# A minibinder on the helices and loop of an ArnR1-like protein

Let's begin with the surface the binder covered. The target was an archaeal ArnR1-like winged helix-turn-helix domain-containing protein, and the site spanned several helices, their neighboring loops and a little strand. It offered aromatic rings at one end, polar groups in the middle and a cluster of charges at the other end.

Here is the target: MSNQVFYLPEEAKSALILLSQMSRGERLKNIVKRLERSHRPWTCGKAEMTPEETIEWLVDRGLATMTKAGWVEITTEGRKLVQKIWIEVHKQKTT

And here is the starting design, a minibinder of 91 residues: SAEEAKIRAELLFAFRMVLFDAQQAPNPDAVISEFNRDSLNNIFDSAKRVADEDPKLAKMAGRFLKFYKDMKKAKKVKEVISVLKRIIAAN

Here is the predicted structure of the unmutated complex.
Amino acid sequence: MSNQVFYLPEEAKSALILLSQMSRGERLKNIVKRLERSHRPWTCGKAEMTPEETIEWLVDRGLATMTKAGWVEITTEGRKLVQKIWIEVHKQKTT
Amino acid sequence: SAEEAKIRAELLFAFRMVLFDAQQAPNPDAVISEFNRDSLNNIFDSAKRVADEDPKLAKMAGRFLKFYKDMKKAKKVKEVISVLKRIIAAN
Repeated sequence: MSNQVFYLPEEAKSALILLSQMSRGERLKNIVKRLERSHRPWTCGKAEMTPEETIEWLVDRGLATMTKAGWVEITTEGRKLVQKIWIEVHKQKTT
Repeated sequence: SAEEAKIRAELLFAFRMVLFDAQQAPNPDAVISEFNRDSLNNIFDSAKRVADEDPKLAKMAGRFLKFYKDMKKAKKVKEVISVLKRIIAAN
């Protein structure tokens, strides 16, 4: 489980980082719009999952929650993962 | 309150991640990346939404929002880092 942190699809990383920048939950519709409009996996045509599928993927792994009304919020575990992503990326670059 | 502390910590976490990434840039005189600019816009939008939707949190959110104009003016990596350090120090 914990070692899967470094195997996240690019769309999952992108969506998780966006969610970490939102202090409160946000409607799935608004999250989808932001991902499609300004996030590279979707704007560059590289994404294998839709934004909706990506959010569901995160929820299934306990990195986000979604209410019946479509409010999505990052979990504590999701925030820990974002921090690990940033640390590992920069650790690989340092001398 | 517990809610205020949680939201303050979430905003700080988000700004710290942008700071960490900006500090890794090879050329501090370069214009900041589109990704980091978008991230900053998202975090300020979140703070504004908090302030607009919840009057009891508006003072706390305002301690972040007062840097918005300075951050809009900051184009180079080094300028963005300077403003980010000020945001973190103030909160």

All the structures and outcomes you'll meet were computed, so real binding may differ.

The binder's first helix ran from target R24 and E73, past R79, to W86 and H90. Its second helix faced target Q21, R34 and the loop from S23 to E26. Each trial mutated the best design so far, which I'll call the parent, and was compared with it.

## Trial 1: D21S

D21S, in the first helix, was predicted to be advantageous and gave us a new parent. Aspartate and serine both rested against target W86, so the contacts alone didn't explain the gain. Perhaps a small, neutral side chain was easier to shelter beside that ring than a carboxylate, which is costly to take out of water.

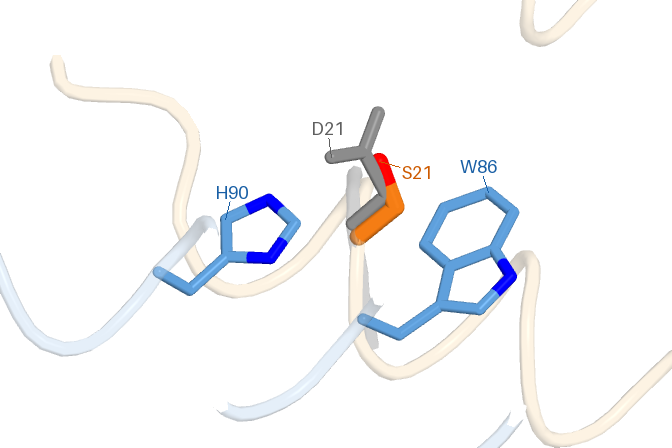
Binder D21S beside target W86 and H90, with the old side chain gray, the new one orange and target residues blue. Throughout, dashed lines are the polar contacts of just the one model drawn; the description keeps to bonds found in a majority of the models.

## Trial 2: V50S

With V50S, in the second helix, predicted binding was about the same, and the parent stayed. Either side chain only grazed target S23 and R24. Other contacts shifted, with binder E53 replacing D54 in a salt bridge to target R24, but brought no net benefit.

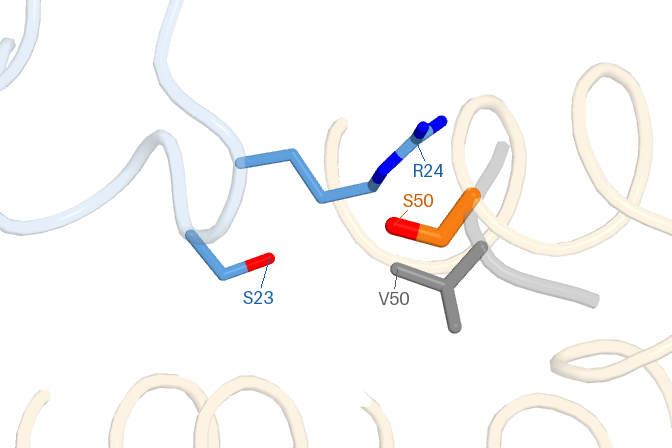
Binder V50S near target S23 and R24.

## Trial 3: E3W

Predicted binding was far weaker with E3W, near the start of the first helix. The glutamate had formed a salt bridge with target R24, which a bulky, neutral tryptophan cannot do. That may have been the cause, though the variant couldn't be placed reliably on the target.

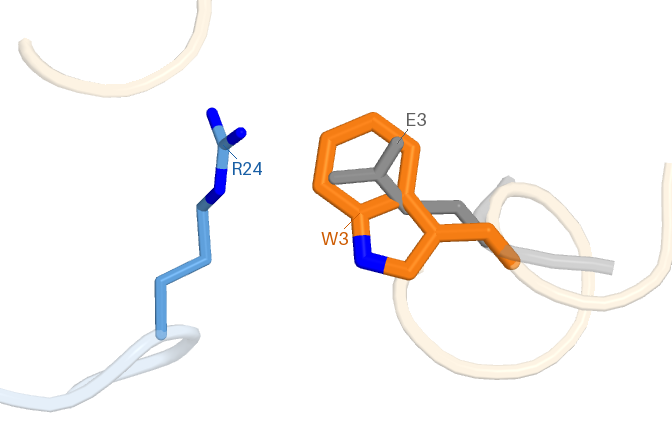
Binder E3W, overlaid on the parent's pose, near target R24.

## Trial 4: D45Q

D45Q, in the second helix, was predicted to be tolerated. The aspartate had scarcely reached target R34, whereas the longer glutamine hydrogen-bonded to it. Such a bond may merely replace one to water, which could explain the tie. The parent was unchanged.

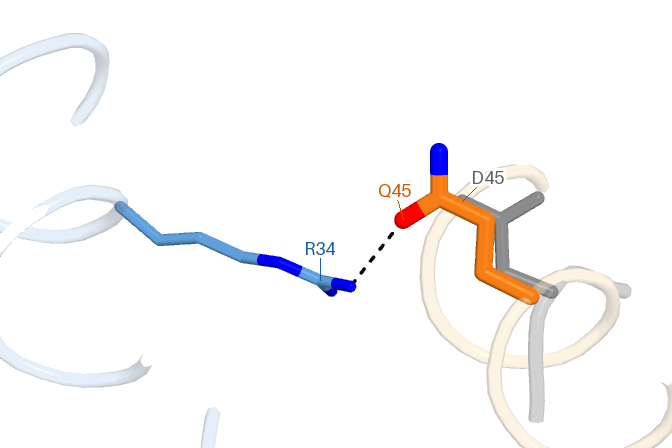
Binder D45Q beside target R34.

## Trial 5: M17I

Back in the first helix, M17I made predicted binding weaker. Methionine had lain against target Q83 and W86, and isoleucine kept only W86. A shorter side chain, branched close to the backbone, probably followed this target helix less well than flexible methionine.

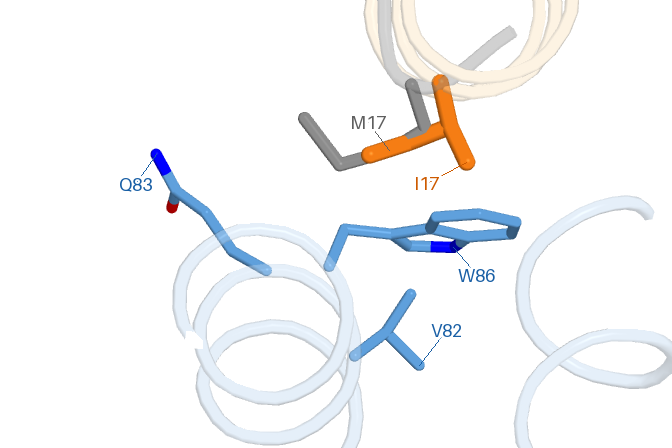
Binder M17I with target V82, Q83 and W86.

## Trial 6: I7P+E10I

The first-helix pair I7P+E10I was predicted to be severely damaging, and no dependable binding arrangement emerged. In the parent, I7 leaned on target R24, while E10 lay along target R79 and formed a salt bridge with it. Proline disrupts a helix's hydrogen bonding, and isoleucine has no charge to offer an arginine. Either mutation could have been responsible.

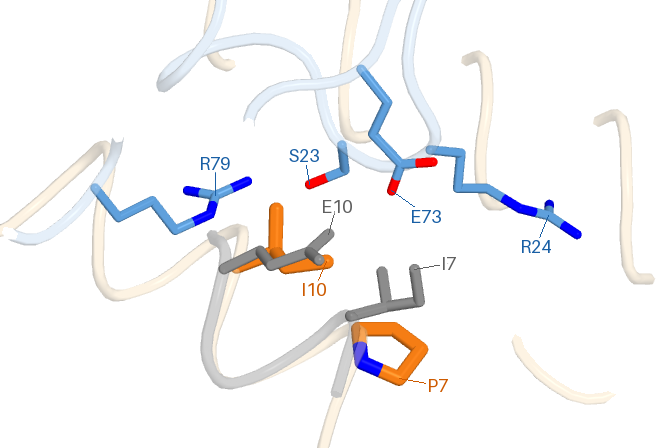
Binder I7P+E10I, overlaid on the parent's pose, with target S23, R24, E73 and R79.

## Trial 7: S46A+R49F

In the second helix, S46A+R49F left predicted binding much weaker. Binder S46 had hydrogen-bonded to the target backbone at S23. Binder R49 had done so at S23 and G25, while also pairing with target E26. Alanine and phenylalanine side chains can do none of this, and the variant's placement was uncertain. I'd infer that the loop needed polar partners, though we can't apportion the loss between the mutations.

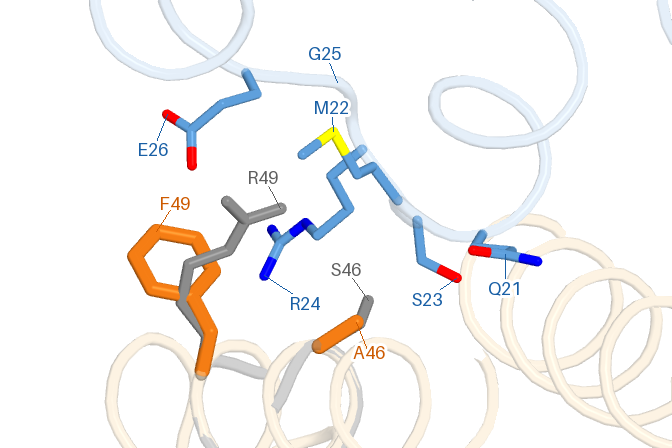
Binder S46A+R49F, overlaid on the parent's pose, along target Q21 through E26.

## Trial 8: D38Q

Predicted binding was stronger with D38Q, which was carried forward. This second-helix aspartate had only brushed target S38. Glutamine hydrogen-bonded to the S38 backbone and to target H39, and also settled against that histidine. Its extra reach and ability to donate hydrogen bonds apparently outweighed a lost contact between binder F13 and target Q83.

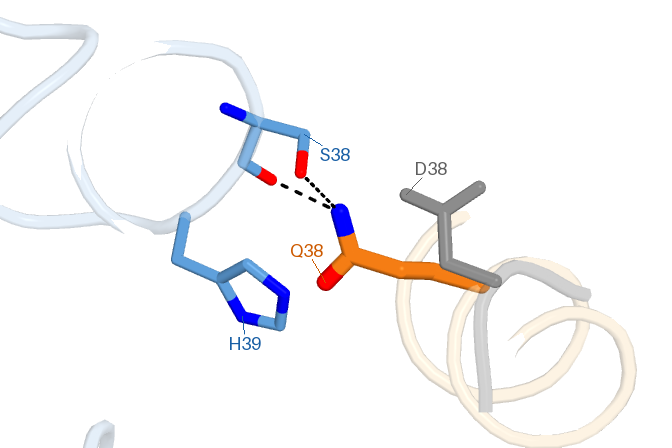
Binder D38Q beside target S38 and H39.

## Trial 9: E10W

E10W, in the first helix, was predicted to be highly damaging. The glutamate had sat close to the like charge of target E73, but had also formed the salt bridge with target R79. Tryptophan pressed against target S23 and R79 without that bridge, and binder F13 lost touch with target V82. The charge pair was probably worth more than the new packing.

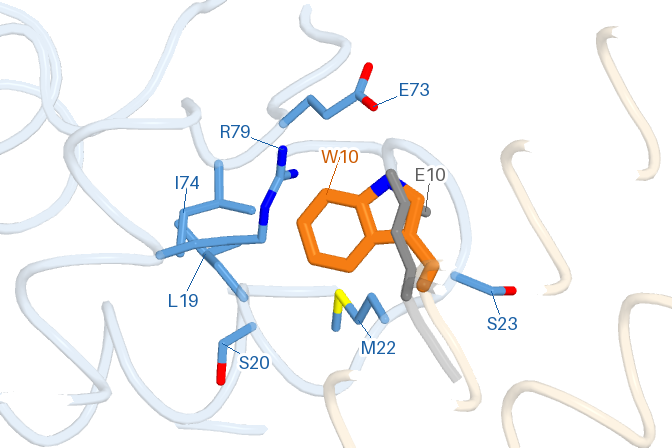
Binder E10W among target residues including S20, S23, E73 and R79.

## Trial 10: E3D+K6Q

Together, E3D+K6Q gave far weaker predicted binding. Early in the first helix, binder E3 had paired with target R24, and binder K6 with target E73. Neither replacement held a lasting contact, and binder Q38 stopped resting on target H39. Aspartate kept the charge but shortened the reach, while glutamine gave up the charge; either or both may have mattered.

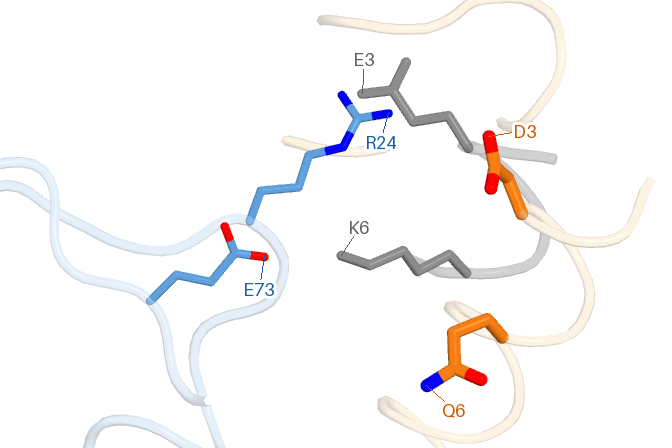
Binder E3D+K6Q with target R24 and E73.

## Trial 11: S39E

For S39E, in the second helix, predicted binding was much weaker. Serine had hydrogen-bonded to target Q21, and with glutamate there was no trustworthy pose to inspect. A longer, charged side chain may simply not have fitted there.

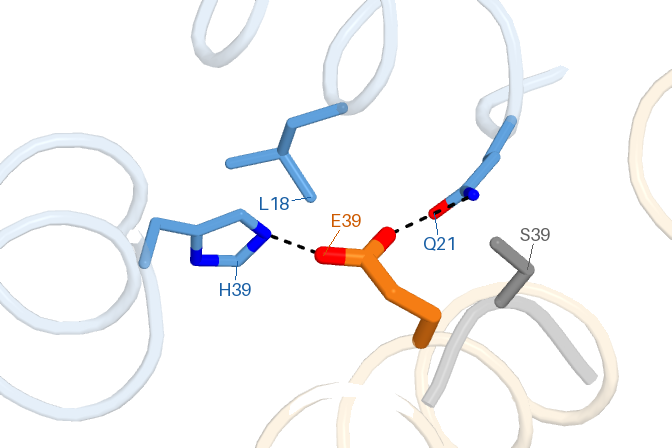
Binder S39E near target L18, Q21 and H39.

## Trial 12: I43T

One helical turn along, I43T was predicted to be very damaging. Isoleucine had packed against target Q21, which the smaller threonine hardly reached, and binder F13 also lost its contact with target R79. So even a polar target residue seemed to benefit from a hydrophobic support.

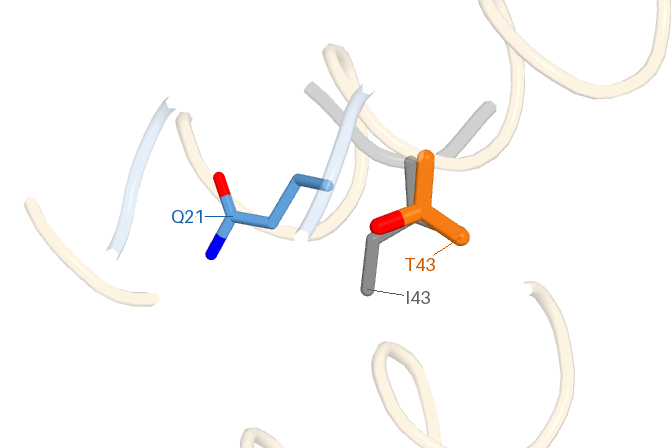
Binder I43T beside target Q21.

## Trial 13: N42W

N42W, also in the second helix, made predicted binding far weaker. Asparagine had nestled against target L18 and Q21 while hydrogen-bonding to target Q21 and R34. The variant had no convincing docked position. Presumably a large indole could neither fit that space nor reproduce the amide's bonds.

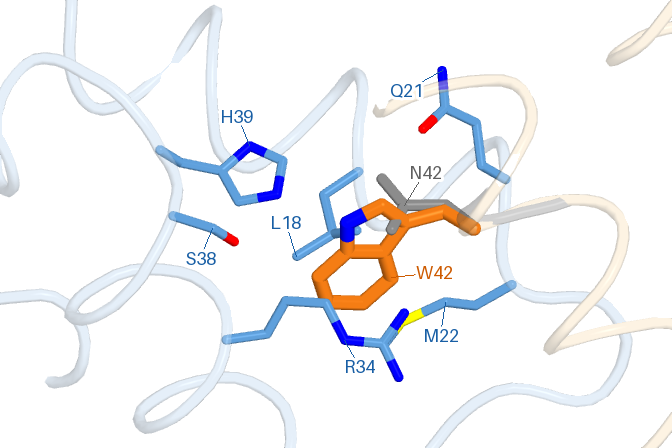
Binder N42W, overlaid on the parent's pose, with target residues including L18, Q21 and R34.

## Trial 14: A14T

The first-helix mutation A14T was predicted to be damaging. Alanine and threonine both touched target Q21, so the contacts offered no clear reason. Threonine's lower preference for helices is one possibility.

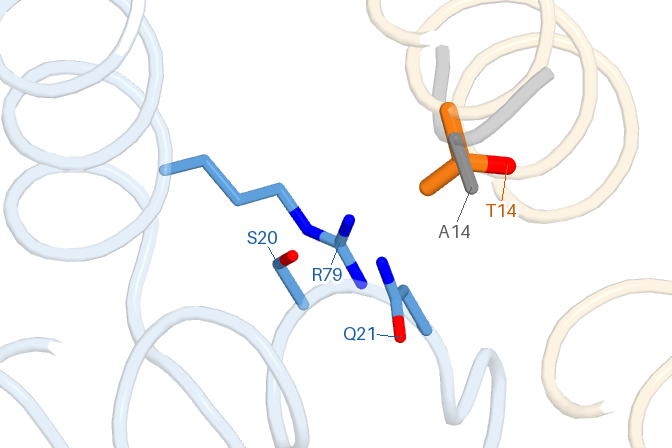
Binder A14T with target S20, Q21 and R79.

## Trial 15: M17F

Predicted binding was weaker with M17F. Phenylalanine kept methionine's contact with target W86 and traded Q83 for target I17 and V82. Elsewhere, binder K6 lost its salt bridge to target E73, and binder F13 exchanged target R79 for Q83. The rigid ring may have nudged the first helix, gaining local contacts at a cost farther away.

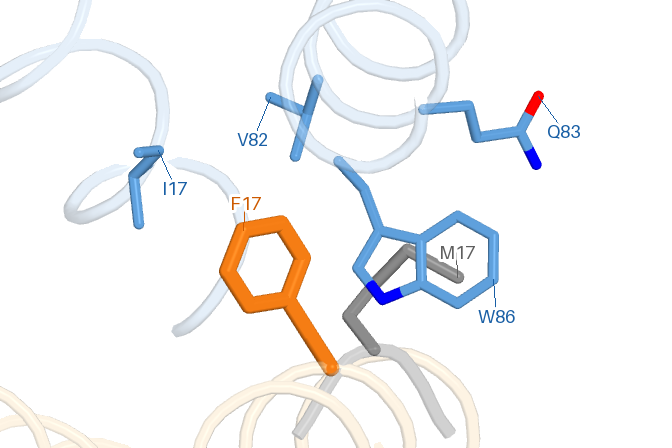
Binder M17F among target I17, V82, Q83 and W86.

## Trial 16: I7N+F13W

I7N+F13W, both in the first helix, was predicted to be advantageous, and the pair was kept. Asparagine preserved isoleucine's packing against target R24 and added hydrogen bonding to target S23. Tryptophan covered target R79 and V82, as phenylalanine had, and extended to S20.

Among the changes nearby, binder E10 gained a hydrogen bond to target S23, while binder A14 lost contact with target Q21. A polar partner for the loop and a broader ring against the helices were both plausible benefits, but neither mutation was tried alone.

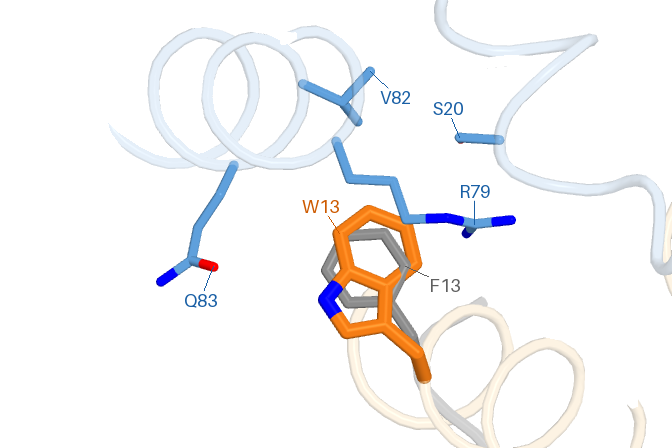
Binder F13W with target S20, R79, V82 and Q83.

## I7N+F13W+D21S+D38Q

The best design overall carried these four mutations. Its predicted binding was far stronger than that of the starting design, and its interface was modelled with confidence.

Here is its sequence: SAEEAKNRAELLWAFRMVLFSAQQAPNPDAVISEFNRQSLNNIFDSAKRVADEDPKLAKMAGRFLKFYKDMKKAKKVKEVISVLKRIIAAN

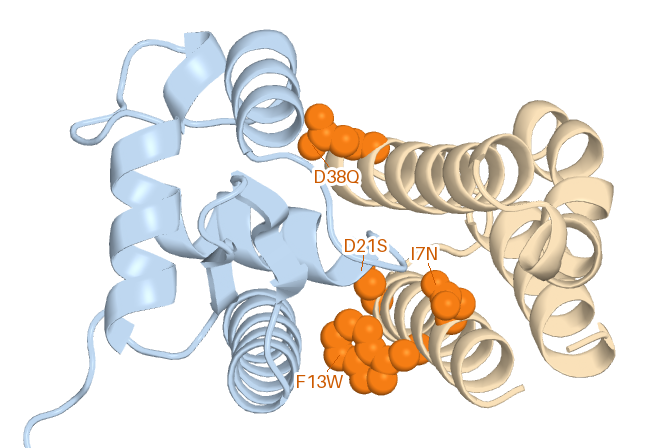
The whole final complex, with the target pale blue, the binder pale orange and side chains that differ from the start as orange spheres.

So what did this target want? Along the binder's first helix, the predictions favored glutamate at position 10 for target R79, and flexible methionine at 17 for target Q83 and W86. They preferred small residues at binder positions 14 and 21, alanine and serine respectively. Binder N7 and W13 were favored as a pair, as were the long, charged E3 and K6, although E3's salt bridge was absent from the final interface.

Along the second helix, they favored surrounding target Q21 with a small hydroxyl at binder position 39, a compact amide at 42 and a hydrophobic isoleucine at 43. Glutamine at 38 suited target S38 and H39, and binder S46 and R49 together supplied hydrogen bonds to the target's loop backbone. Binder positions 45 and 50 each accepted the one substitution tried.

By these predictions, you should avoid trading salt bridges for bulk, crowding target Q21 or shrinking its hydrophobic support, and putting a branched or aromatic side chain at binder position 17.